# Mutating an antibody Fv against bacterial acylphosphatase

The target is a bacterial acylphosphatase.

Target sequence: METRCYTVTGRVQGVGFRFTARQTARKLEIKGWVRNNPDGSVTVLAHAERHALDALESFLQRGPYGARVDGVDVEIVENTDVGEEFHVRH

Starting Fv, numbered sequentially along each chain: VH: EVKLQESGPSLVKPSQTLSLTCSVTGDSITSGSWSWIRQFPGNRLEYMGFVNKNGKALYNPSLKSRISITRDTSKNQYYLDLNSVTTEDTAVYYCANKSLGYWGQGTTVTVSS VL: DIELTQSPATLSVTPGNSVSISCRASQSVELSPDFIMLFWYQQKSHESPRLLIKYRNQLLSGIPSRFSGSGSGTDFTLSINSVETEDLAVYFCQQRLTVIGTFGGGTKLEIK

Backbone model:
């Protein structure tokens, strides 16, 4: 189990990214959240086993139809309350 | 351990292009994202932009039309080009990894006639 | 743009005393209540900046425990308990809520 903070850049807002990321994370039993940032990027905080996080990361690299993902940066983070489910944050 | 070293001219004339190189040792530049930051006289820091693992760059909007950050993976180097410089571009230029845990020593660039 | 305003601009202290440095953001830099995109740096003369604190309050390995970070919302503080002469430096805050993060203007700590 580890916690990853992903930053997704490109044309990734207004394309259903957060909704689709939540659906993907819930199927993988990942806890955390997804949020739009003021600069047009998207942050995903995810806590799960490595194999589930790797699967989520593959989705983030591709994005939903209509998105253009220019990059996905990851950082391992500690001491973050992720809650018990995966939510969209505003 | 990752080490970064800036190189390039210390004096550039107004209207010219400022070109700097960052040499990275201790890691492959394809494994991370790499930044340029500058510090003006009076200490103010400005994050200029970075190039990501896919070779794509993201720039500070204040510099968008003038800045280019590129890389050469065979030399393990990445570059800053800043076009149409003025005296206001006089600063210490740093390269750093994206997490800003590793910085170069900085190189002073003066823009003057 | 998220602006960061640091105060005071300069601070003088006698070794052994404690200090606090303020960083105020023009808007919230919280991704969640306990995940705050606020970072602190130390820069000694003729050196590059050194990252001290991540995510408001997480000290990097090797940073003395006399340093601490606190705050929430838009108001953040770097505290140095029992200042030592080696703490002479300029201190910067940075937000990373945006991918192109912004820095505060710096606070110069002088030792009497």
């Amino acid at each position: 189990m580890e916690t990853r903070c992903y930053t997704v850049t490109g044309r990734v807002q207004g394309v259903g990214f957060r909704f689709t990321a939540r659906q993907t994370a819930r199927k993988l039993e990942i806890k955390g959240w997804v949020r739009n940032n003021p600069d047009g990027s998207v942050t995903v905080l995810a806590h799960a086993e490595r194999h589930a996080l790797d699967a989520l990361e593959s989705f983030l690299q591709r994005g939903p139809y209509g998105a253009r993902v220019d990059g996905v940066d990851v950082e391992i983070v500690e001491n973050t309350d992720v809650g018990e489910e995966f939510h969209v944050r505003h | 351990e990752v080490k970064l070293q800036e190189s390039g001219p210390s004096l550039v004339k107004p209207s010219q292009t400022l070109s700097l190189t960052c040499s990275v040792t201790g890691d492959s530049i394809t494994s991370g994202s790499w930044s340029w930051i500058r510090q003006f006289p009076g200490n103010r820091l400005e994050y200029m932009g970075f190039v990501n693992k896919n070779g794509k760059a993201l720039y500070n909007p204040s510099l968008k039309s003038r800045i280019s950050i590129t890389r050469d993976t065979s030399k393990n180097q990445y570059y800053l080009d800043l076009n149409s410089v003025t005296t206001e571009d006089t600063a210490v230029y740093y390269c750093a990894n994206k997490s800003l845990g590793y910085w170069g020593q900085g190189t002073t660039v003066t823009v003057s006639s | 743009d998220i602006e960061l305003t640091q105060s005071p601009a300069t601070l003088s202290v006698t070794p052994g005393n404690s200090v606090s440095i303020s960083c105020r953001a023009s808007q919230s830099v919280e991704l969640s209540p306990d995940f705050i995109m606020l970072f602190w740096y130390q820069q000694k003369s003729h050196e590059s900046p050194r990252l001290l604190i991540k995510y408001r309050n997480q000290l990097l390995s090797g940073i003395p425990s006399r340093f601490s970070g606190s705050g929430s919302g838009t108001d953040f503080t770097l505290s140095i308990n029992s200042v030592e002469t080696e703490d002479l430096a300029v201190y910067f805050c940075q937000q990373r809520l945006t991918v192109i993060g912004t820095f505060g203007g710096g606070t110069k700590l002088e030792i009497k």

Every structure and outcome described here is computed, and none comes from a binding experiment.

## Trial 1: light-chain Leu31→Met

Light-chain Leu31→Met is strongly favored by the calculation over the starting design. Both residues sit in CDR-L1 against target Trp33, Arg35 and Thr43, while a backbone hydrogen bond moves from target Arg89 to Arg35. Methionine is unbranched and flexible, so it may fit this surface more closely. The mutant becomes the parent, the design on which further mutations are made and against which they are judged.

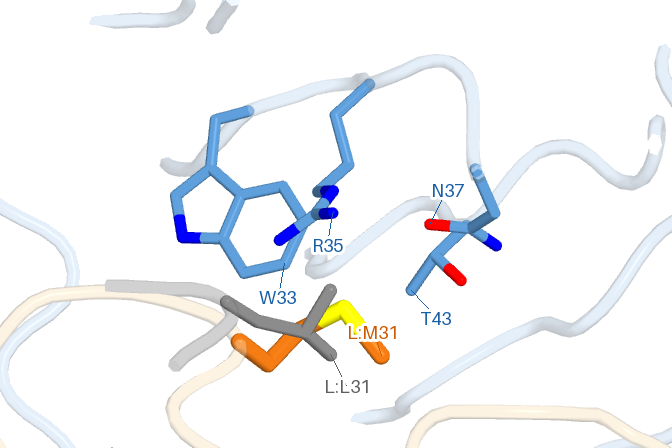
Light-chain Leu31→Met, with the old side chain gray, the new one orange, and target Trp33, Arg35, Asn37 and Thr43 blue. Dashes in these pictures mark polar contacts in a single prediction; a bond that most other predictions lack is treated as absent in the text.

## Trial 2: light-chain Met31→Leu + Ile36→Val

The calculation strongly disfavors light-chain Met31→Leu + Ile36→Val. Leucine keeps methionine's partners, including the backbone bond to target Arg35, and neither residue at light-chain 36 makes steady contact. Heavy-chain Asn54 loses a hydrogen bond to the target Asp70 backbone. Together with trial 1, this suggests that methionine's shape matters more than the backbone bond, although Val36 may share the blame.

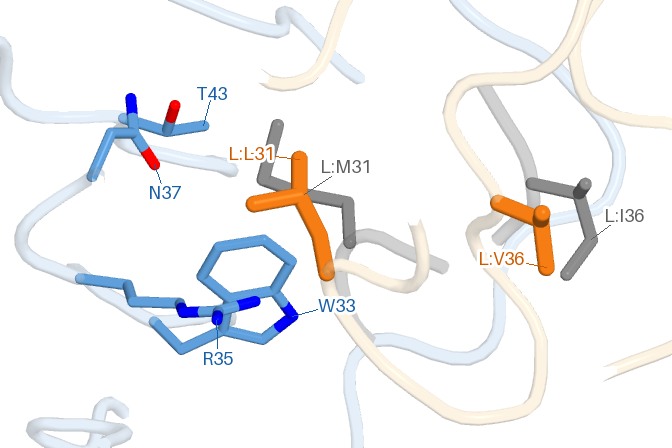
Light-chain Met31→Leu + Ile36→Val, with target Trp33, Arg35, Asn37 and Thr43.

## Trial 3: heavy-chain Phe50→Leu + light-chain Tyr55→Phe

Heavy-chain Phe50→Leu + light-chain Tyr55→Phe is neutral in the calculation, so the parent stays. In CDR-H2, leucine gives up a marginal contact with target Asp73. In CDR-L2, phenylalanine lies against target Val77, as tyrosine does, and also meets Glu75. Light-chain Met31 loses its backbone bond to target Arg35. The tyrosine hydroxyl appears dispensable here, though opposing effects could cancel.

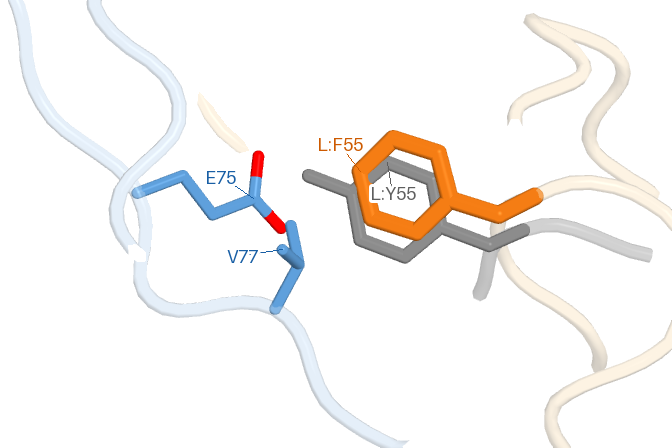
Light-chain Tyr55→Phe, with target Glu75 and Val77.

## Trial 4: heavy-chain Asn52→Thr

Heavy-chain Asn52→Thr is disfavored. This CDR-H2 position keeps its hydrogen bond to the target Asp70 backbone and gains packing against Asp70 and Gly71, while heavy-chain Leu58 now reaches target Thr9. These added contacts do not explain the result, and they show that a more extensive interface need not fare better.

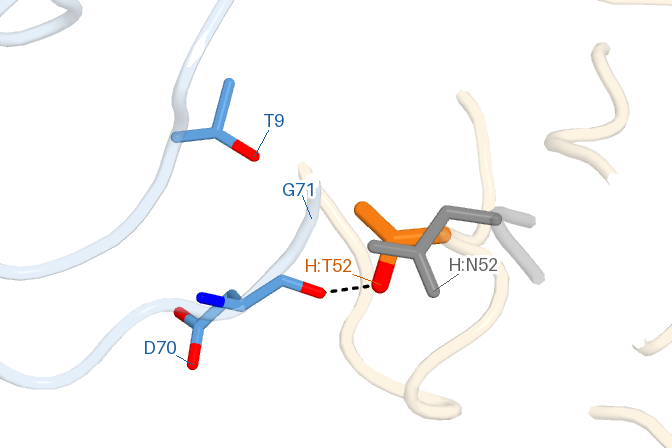
Heavy-chain Asn52→Thr, with target Thr9, Asp70 and Gly71.

## Trial 5: light-chain Glu30→Asp + Asp34→Asn

The calculation favors light-chain Glu30→Asp + Asp34→Asn, and both CDR-L1 mutations enter the parent. Where Glu30 only grazes target Arg35, Asp30 makes a backbone hydrogen bond to it. Asp34 has no steady partner, whereas Asn34 brushes target Asn79 and Asp81. Heavy-chain Asn54 loses its bond to the target Asp70 backbone. Removing a negative charge near target Asp81 may ease repulsion, but neither mutation is tested alone.

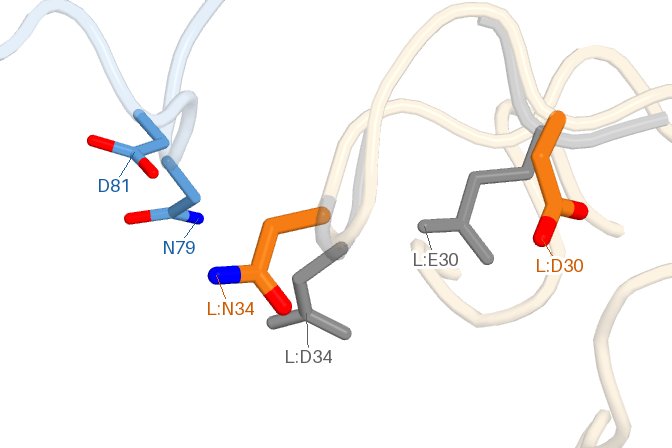
Light-chain Glu30→Asp + Asp34→Asn, with target Asn79 and Asp81.

## Trial 6: light-chain Asn34→Leu

Light-chain Asn34→Leu is neither favored nor disfavored, and the parent keeps asparagine. Leucine replaces glancing contacts with packing against target Asp81 and a backbone hydrogen bond to it. Light-chain Ser32 and Tyr55 gain hydrogen bonds to target Asp81 and Glu75, respectively. With no net benefit from these, the position seems tolerant of quite different uncharged side chains.

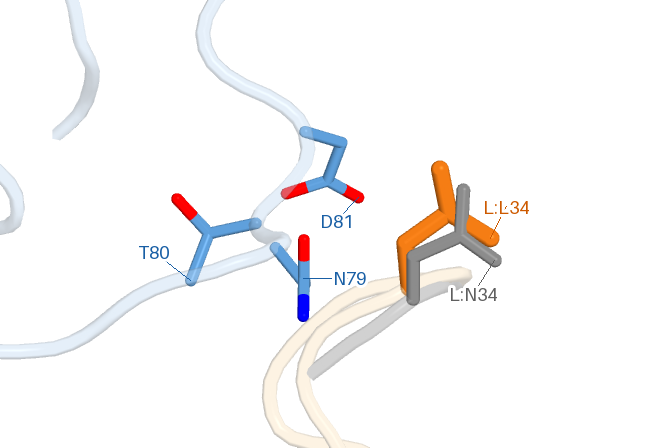
Light-chain Asn34→Leu, with target Asn79, Thr80 and Asp81.

## Trial 7: light-chain Asp30→Asn + Asn34→Ser

Light-chain Asp30→Asn + Asn34→Ser comes out level with the parent and is not retained. Asn30 preserves the backbone bond to target Arg35, and Ser34 engages target Asp81 more closely than asparagine, hydrogen bonding to it. A backbone bond needs no charged side chain, which may be why light-chain 30 can do without its acid.

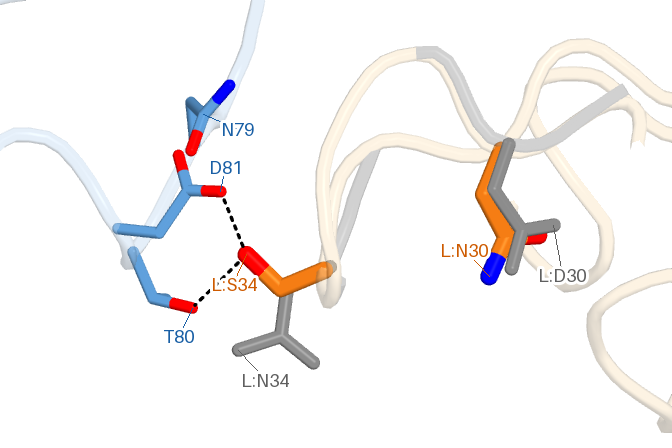
Light-chain Asp30→Asn + Asn34→Ser, with target Asn79, Thr80 and Asp81.

## Trial 8: light-chain Val29→Leu + Leu97→Val

Light-chain Val29→Leu + Leu97→Val is favored by the calculation and becomes the parent. Position 29 has no lasting target contact before or after, and position 97, in CDR-L3, stays against target Pro38. Elsewhere, light-chain Met31 gains a backbone hydrogen bond to target Arg89, and light-chain Ser32 a hydrogen bond to target Trp33. The pair may act indirectly by settling CDR-L1, but the credit cannot be divided.

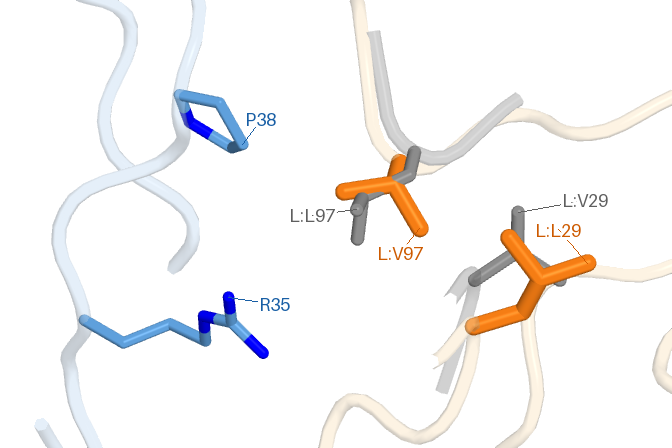
Light-chain Val29→Leu + Leu97→Val, with target Arg35 and Pro38.

## Trial 9: heavy-chain Phe50→Ser + light-chain Phe35→Leu

The calculation disfavors heavy-chain Phe50→Ser + light-chain Phe35→Leu. Phe35, in CDR-L1, spans a largely nonpolar patch of target Cys5, Trp33, Leu45, Val77 and Thr80, of which leucine reaches only Trp33. Ser50 drops a faint contact with target Asp73, and contacts from heavy-chain Lys98 and light-chain Ser32 and Val99 also lapse. Losing the broad ring at light-chain 35 is a plausible cause, though it is not isolated here.

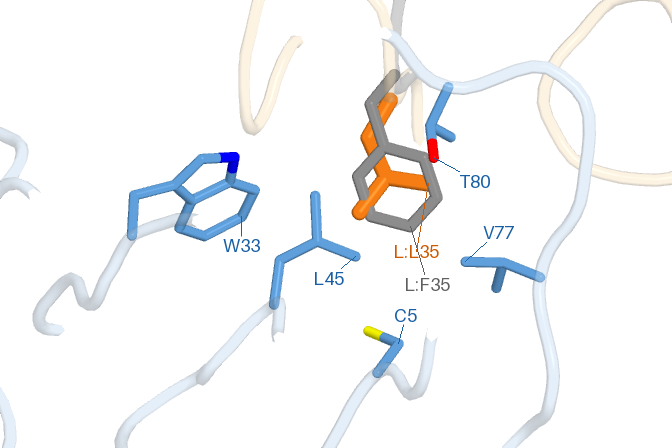
Light-chain Phe35→Leu, with target Cys5, Trp33, Leu45, Val77 and Thr80.

## Trial 10: light-chain Met31→Trp

Light-chain Met31→Trp is disfavored relative to the parent. Tryptophan retains methionine's contacts and adds a hydrogen bond to target Asn37, but neighboring light-chain Ser32 loses its bond to target Trp33. The bulky, rigid ring, like branched leucine, may adapt to this surface less well than methionine does.

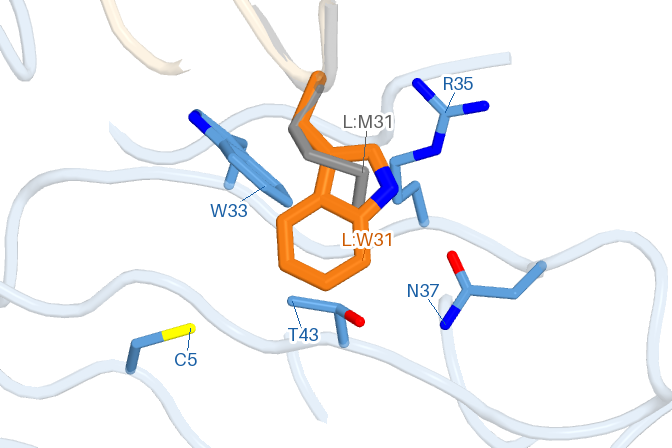
Light-chain Met31→Trp, with target Cys5, Trp33, Arg35, Asn37 and Thr43.

## Trial 11: heavy-chain Lys53→Phe + light-chain Met37→Val

Heavy-chain Lys53→Phe + light-chain Met37→Val is disfavored by the calculation. In CDR-H2, phenylalanine trades a slight contact with target Val74 for equally slight ones with Gln61, Val72 and Asp73. In CDR-L1, valine no longer skims target Cys5, and light-chain Asp30 loses its backbone bond to target Arg35. Either removing a positive charge near an acidic surface or disturbing CDR-L1 could be responsible.

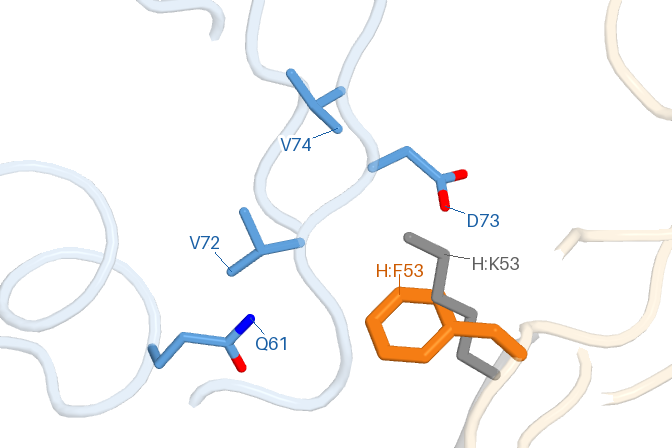
Heavy-chain Lys53→Phe, with target Gln61, Val72, Asp73 and Val74.

## Trial 12: light-chain Thr98→Arg

The calculation disfavors light-chain Thr98→Arg. This CDR-L3 threonine rests on target Asp39, so a positive charge might seem suitable. Yet arginine lies along target Pro38 and Asp39 without forming a salt bridge. Meanwhile, light-chain Val97 leaves target Pro38, and heavy-chain Lys98 loses its salt bridge to target Asp73. Accommodating the long side chain apparently costs existing interactions.

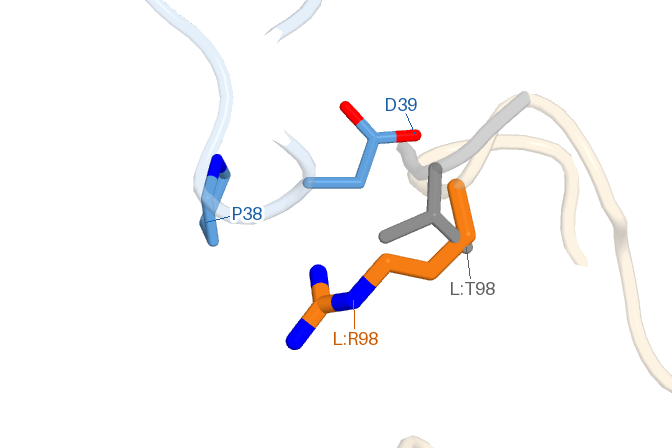
Light-chain Thr98→Arg, with target Pro38 and Asp39.

## Trial 13: heavy-chain Lys56→Asn + light-chain Met31→Glu

Heavy-chain Lys56→Asn + light-chain Met31→Glu is strongly disfavored. In CDR-H2, lysine's packing and salt bridge with target Asp70 give way to a hydrogen bond to that residue's backbone. Glutamate gains a salt bridge to target Arg35 but loses Thr43, and light-chain Ser32 comes away from target Arg89. The lost ion pair and the cost of placing a charge against target Trp33 may both contribute.

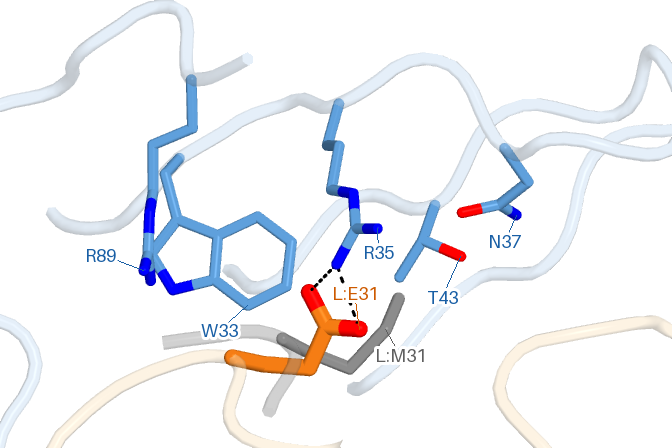
Light-chain Met31→Glu, with target Trp33, Arg35, Asn37, Thr43 and Arg89.

## Trial 14: heavy-chain Asn54→Asp + light-chain Val97→Tyr

Against the parent, heavy-chain Asn54→Asp + light-chain Val97→Tyr is disfavored. Aspartate stays loosely beside target Asp70, where like charges may repel. Tyrosine remains on target Pro38 and adds a hydrogen bond to Arg35. However, light-chain Asp30 and Met31 lose their backbone bonds, and heavy-chain Ser33 loses its bond to target Asp73. Repulsion, crowding by the ring, or both may shift the interface.

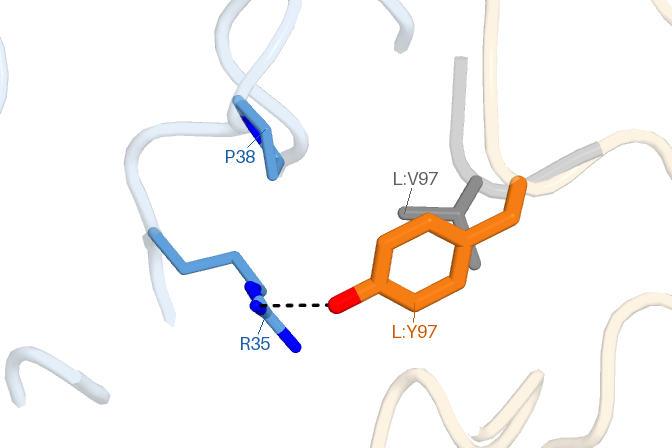
Light-chain Val97→Tyr, with target Arg35 and Pro38.

## Trial 15: light-chain Ser32→Met + Val97→Thr

The calculation strongly disfavors light-chain Ser32→Met + Val97→Thr. Methionine still touches target Trp33 but lacks serine's hydrogen bond to it and its contact with target Arg89. Threonine, shaped like valine but polar, only skirts target Asn37, Pro38 and Asp39. The salt bridge from heavy-chain Lys98 to target Asp73 also disappears. Each mutation plausibly puts unsuitable polarity at its site, in unknown shares.

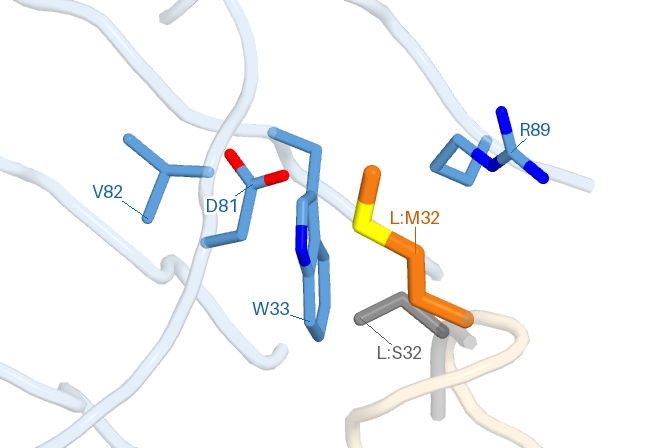
Light-chain Ser32→Met, with target Trp33, Asp81, Val82 and Arg89.

## Trial 16: light-chain Val97→Leu + Val99→Leu

Light-chain Val97→Leu + Val99→Leu is heavily disfavored. Leu97 still meets target Pro38, while Leu99 keeps the backbone bond to target Asp39 but shifts from target Thr9 to Thr7. The CDR-L1 hydrogen bonds gained in trial 8 vanish. This fits a role for Val97 in that earlier gain, although either enlarged CDR-L3 side chain could be at fault.

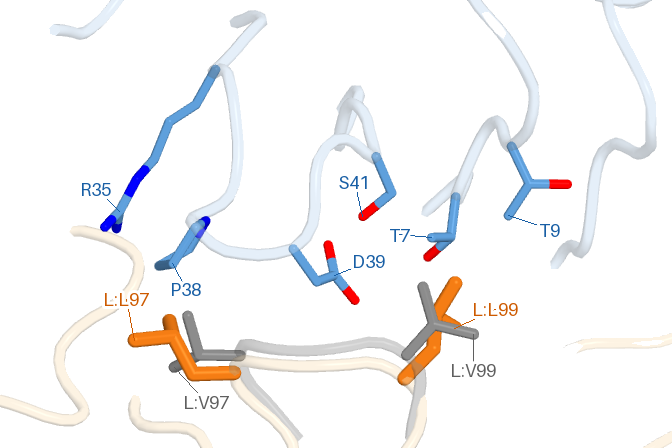
Light-chain Val97→Leu + Val99→Leu, with target Thr7, Thr9, Pro38 and Asp39.

## Trial 17: light-chain Phe35→Gly

Light-chain Phe35→Gly is strongly disfavored by the calculation. Glycine removes the entire side chain that covers target Cys5, Trp33, Leu45, Val77 and Thr80. The mutant cannot be placed reliably on the target, so its contacts are unknown. This single mutation supports the inference from trial 9 that the ring anchors the interface.

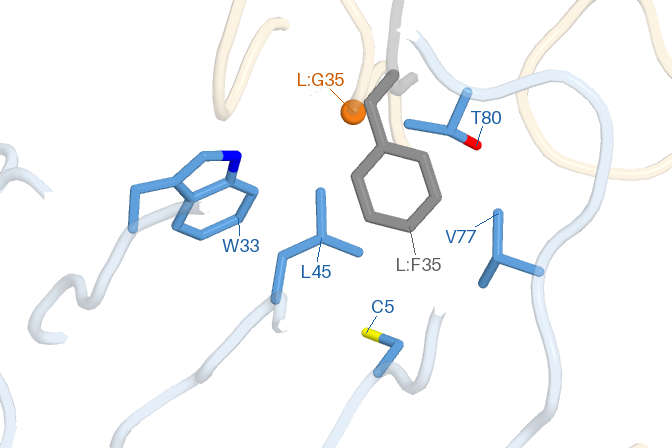
Light-chain Phe35→Gly, with target Cys5, Trp33, Leu45, Val77 and Thr80.

## The final design

The best design overall is the parent from trial 8, which is strongly favored over the start and has a confidently predicted interface. It carries light-chain Val29→Leu + Glu30→Asp + Leu31→Met + Asp34→Asn + Leu97→Val, with the heavy chain unchanged.

Final sequence: VH: EVKLQESGPSLVKPSQTLSLTCSVTGDSITSGSWSWIRQFPGNRLEYMGFVNKNGKALYNPSLKSRISITRDTSKNQYYLDLNSVTTEDTAVYYCANKSLGYWGQGTTVTVSS VL: DIELTQSPATLSVTPGNSVSISCRASQSLDMSPNFIMLFWYQQKSHESPRLLIKYRNQLLSGIPSRFSGSGSGTDFTLSINSVETEDLAVYFCQQRVTVIGTFGGGTKLEIK

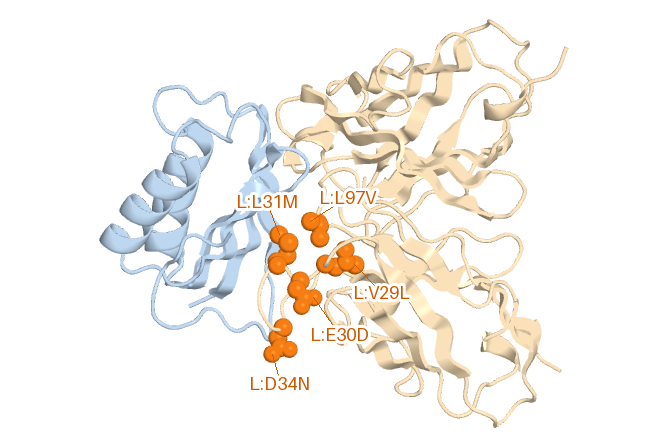
The final complex, with the target pale blue, the binder pale orange, and side chains that differ from the start as orange spheres.

## What this target wants from a binder

The predictions favor a CDR-L1 fitted closely around target Trp33. That means an aromatic phenylalanine at light-chain 35 for the nonpolar patch, a flexible methionine at 31, and probably a small hydrogen-bonding serine at 32. Light-chain 30 appears to accept aspartate or asparagine, and 34 several uncharged residues.

In CDR-L3, they favor compact side chains: light-chain Val97 on target Pro38, Thr98 on target Asp39, and Val99 on target Thr9. In CDR-L2, either tyrosine or phenylalanine at light-chain 55 covers target Val77, while light-chain Gln58 bonds to the target Glu78 backbone. Opposite the target's acids, the favored designs keep heavy-chain Lys56 and Asn52 at target Asp70, and heavy-chain Lys98 and Ser33 at target Asp73.

The predictions argue against shrinking light-chain Phe35, and against tryptophan at light-chain 31, arginine at light-chain 98 and threonine at heavy-chain 52. Paired mutations suggest, less firmly, avoiding an acid at light-chain 31, larger residues at light-chain 97 and 99, and a less positive CDR-H2. A new hydrogen bond or salt bridge is no assurance of better predicted binding, especially when existing contacts are lost along the way.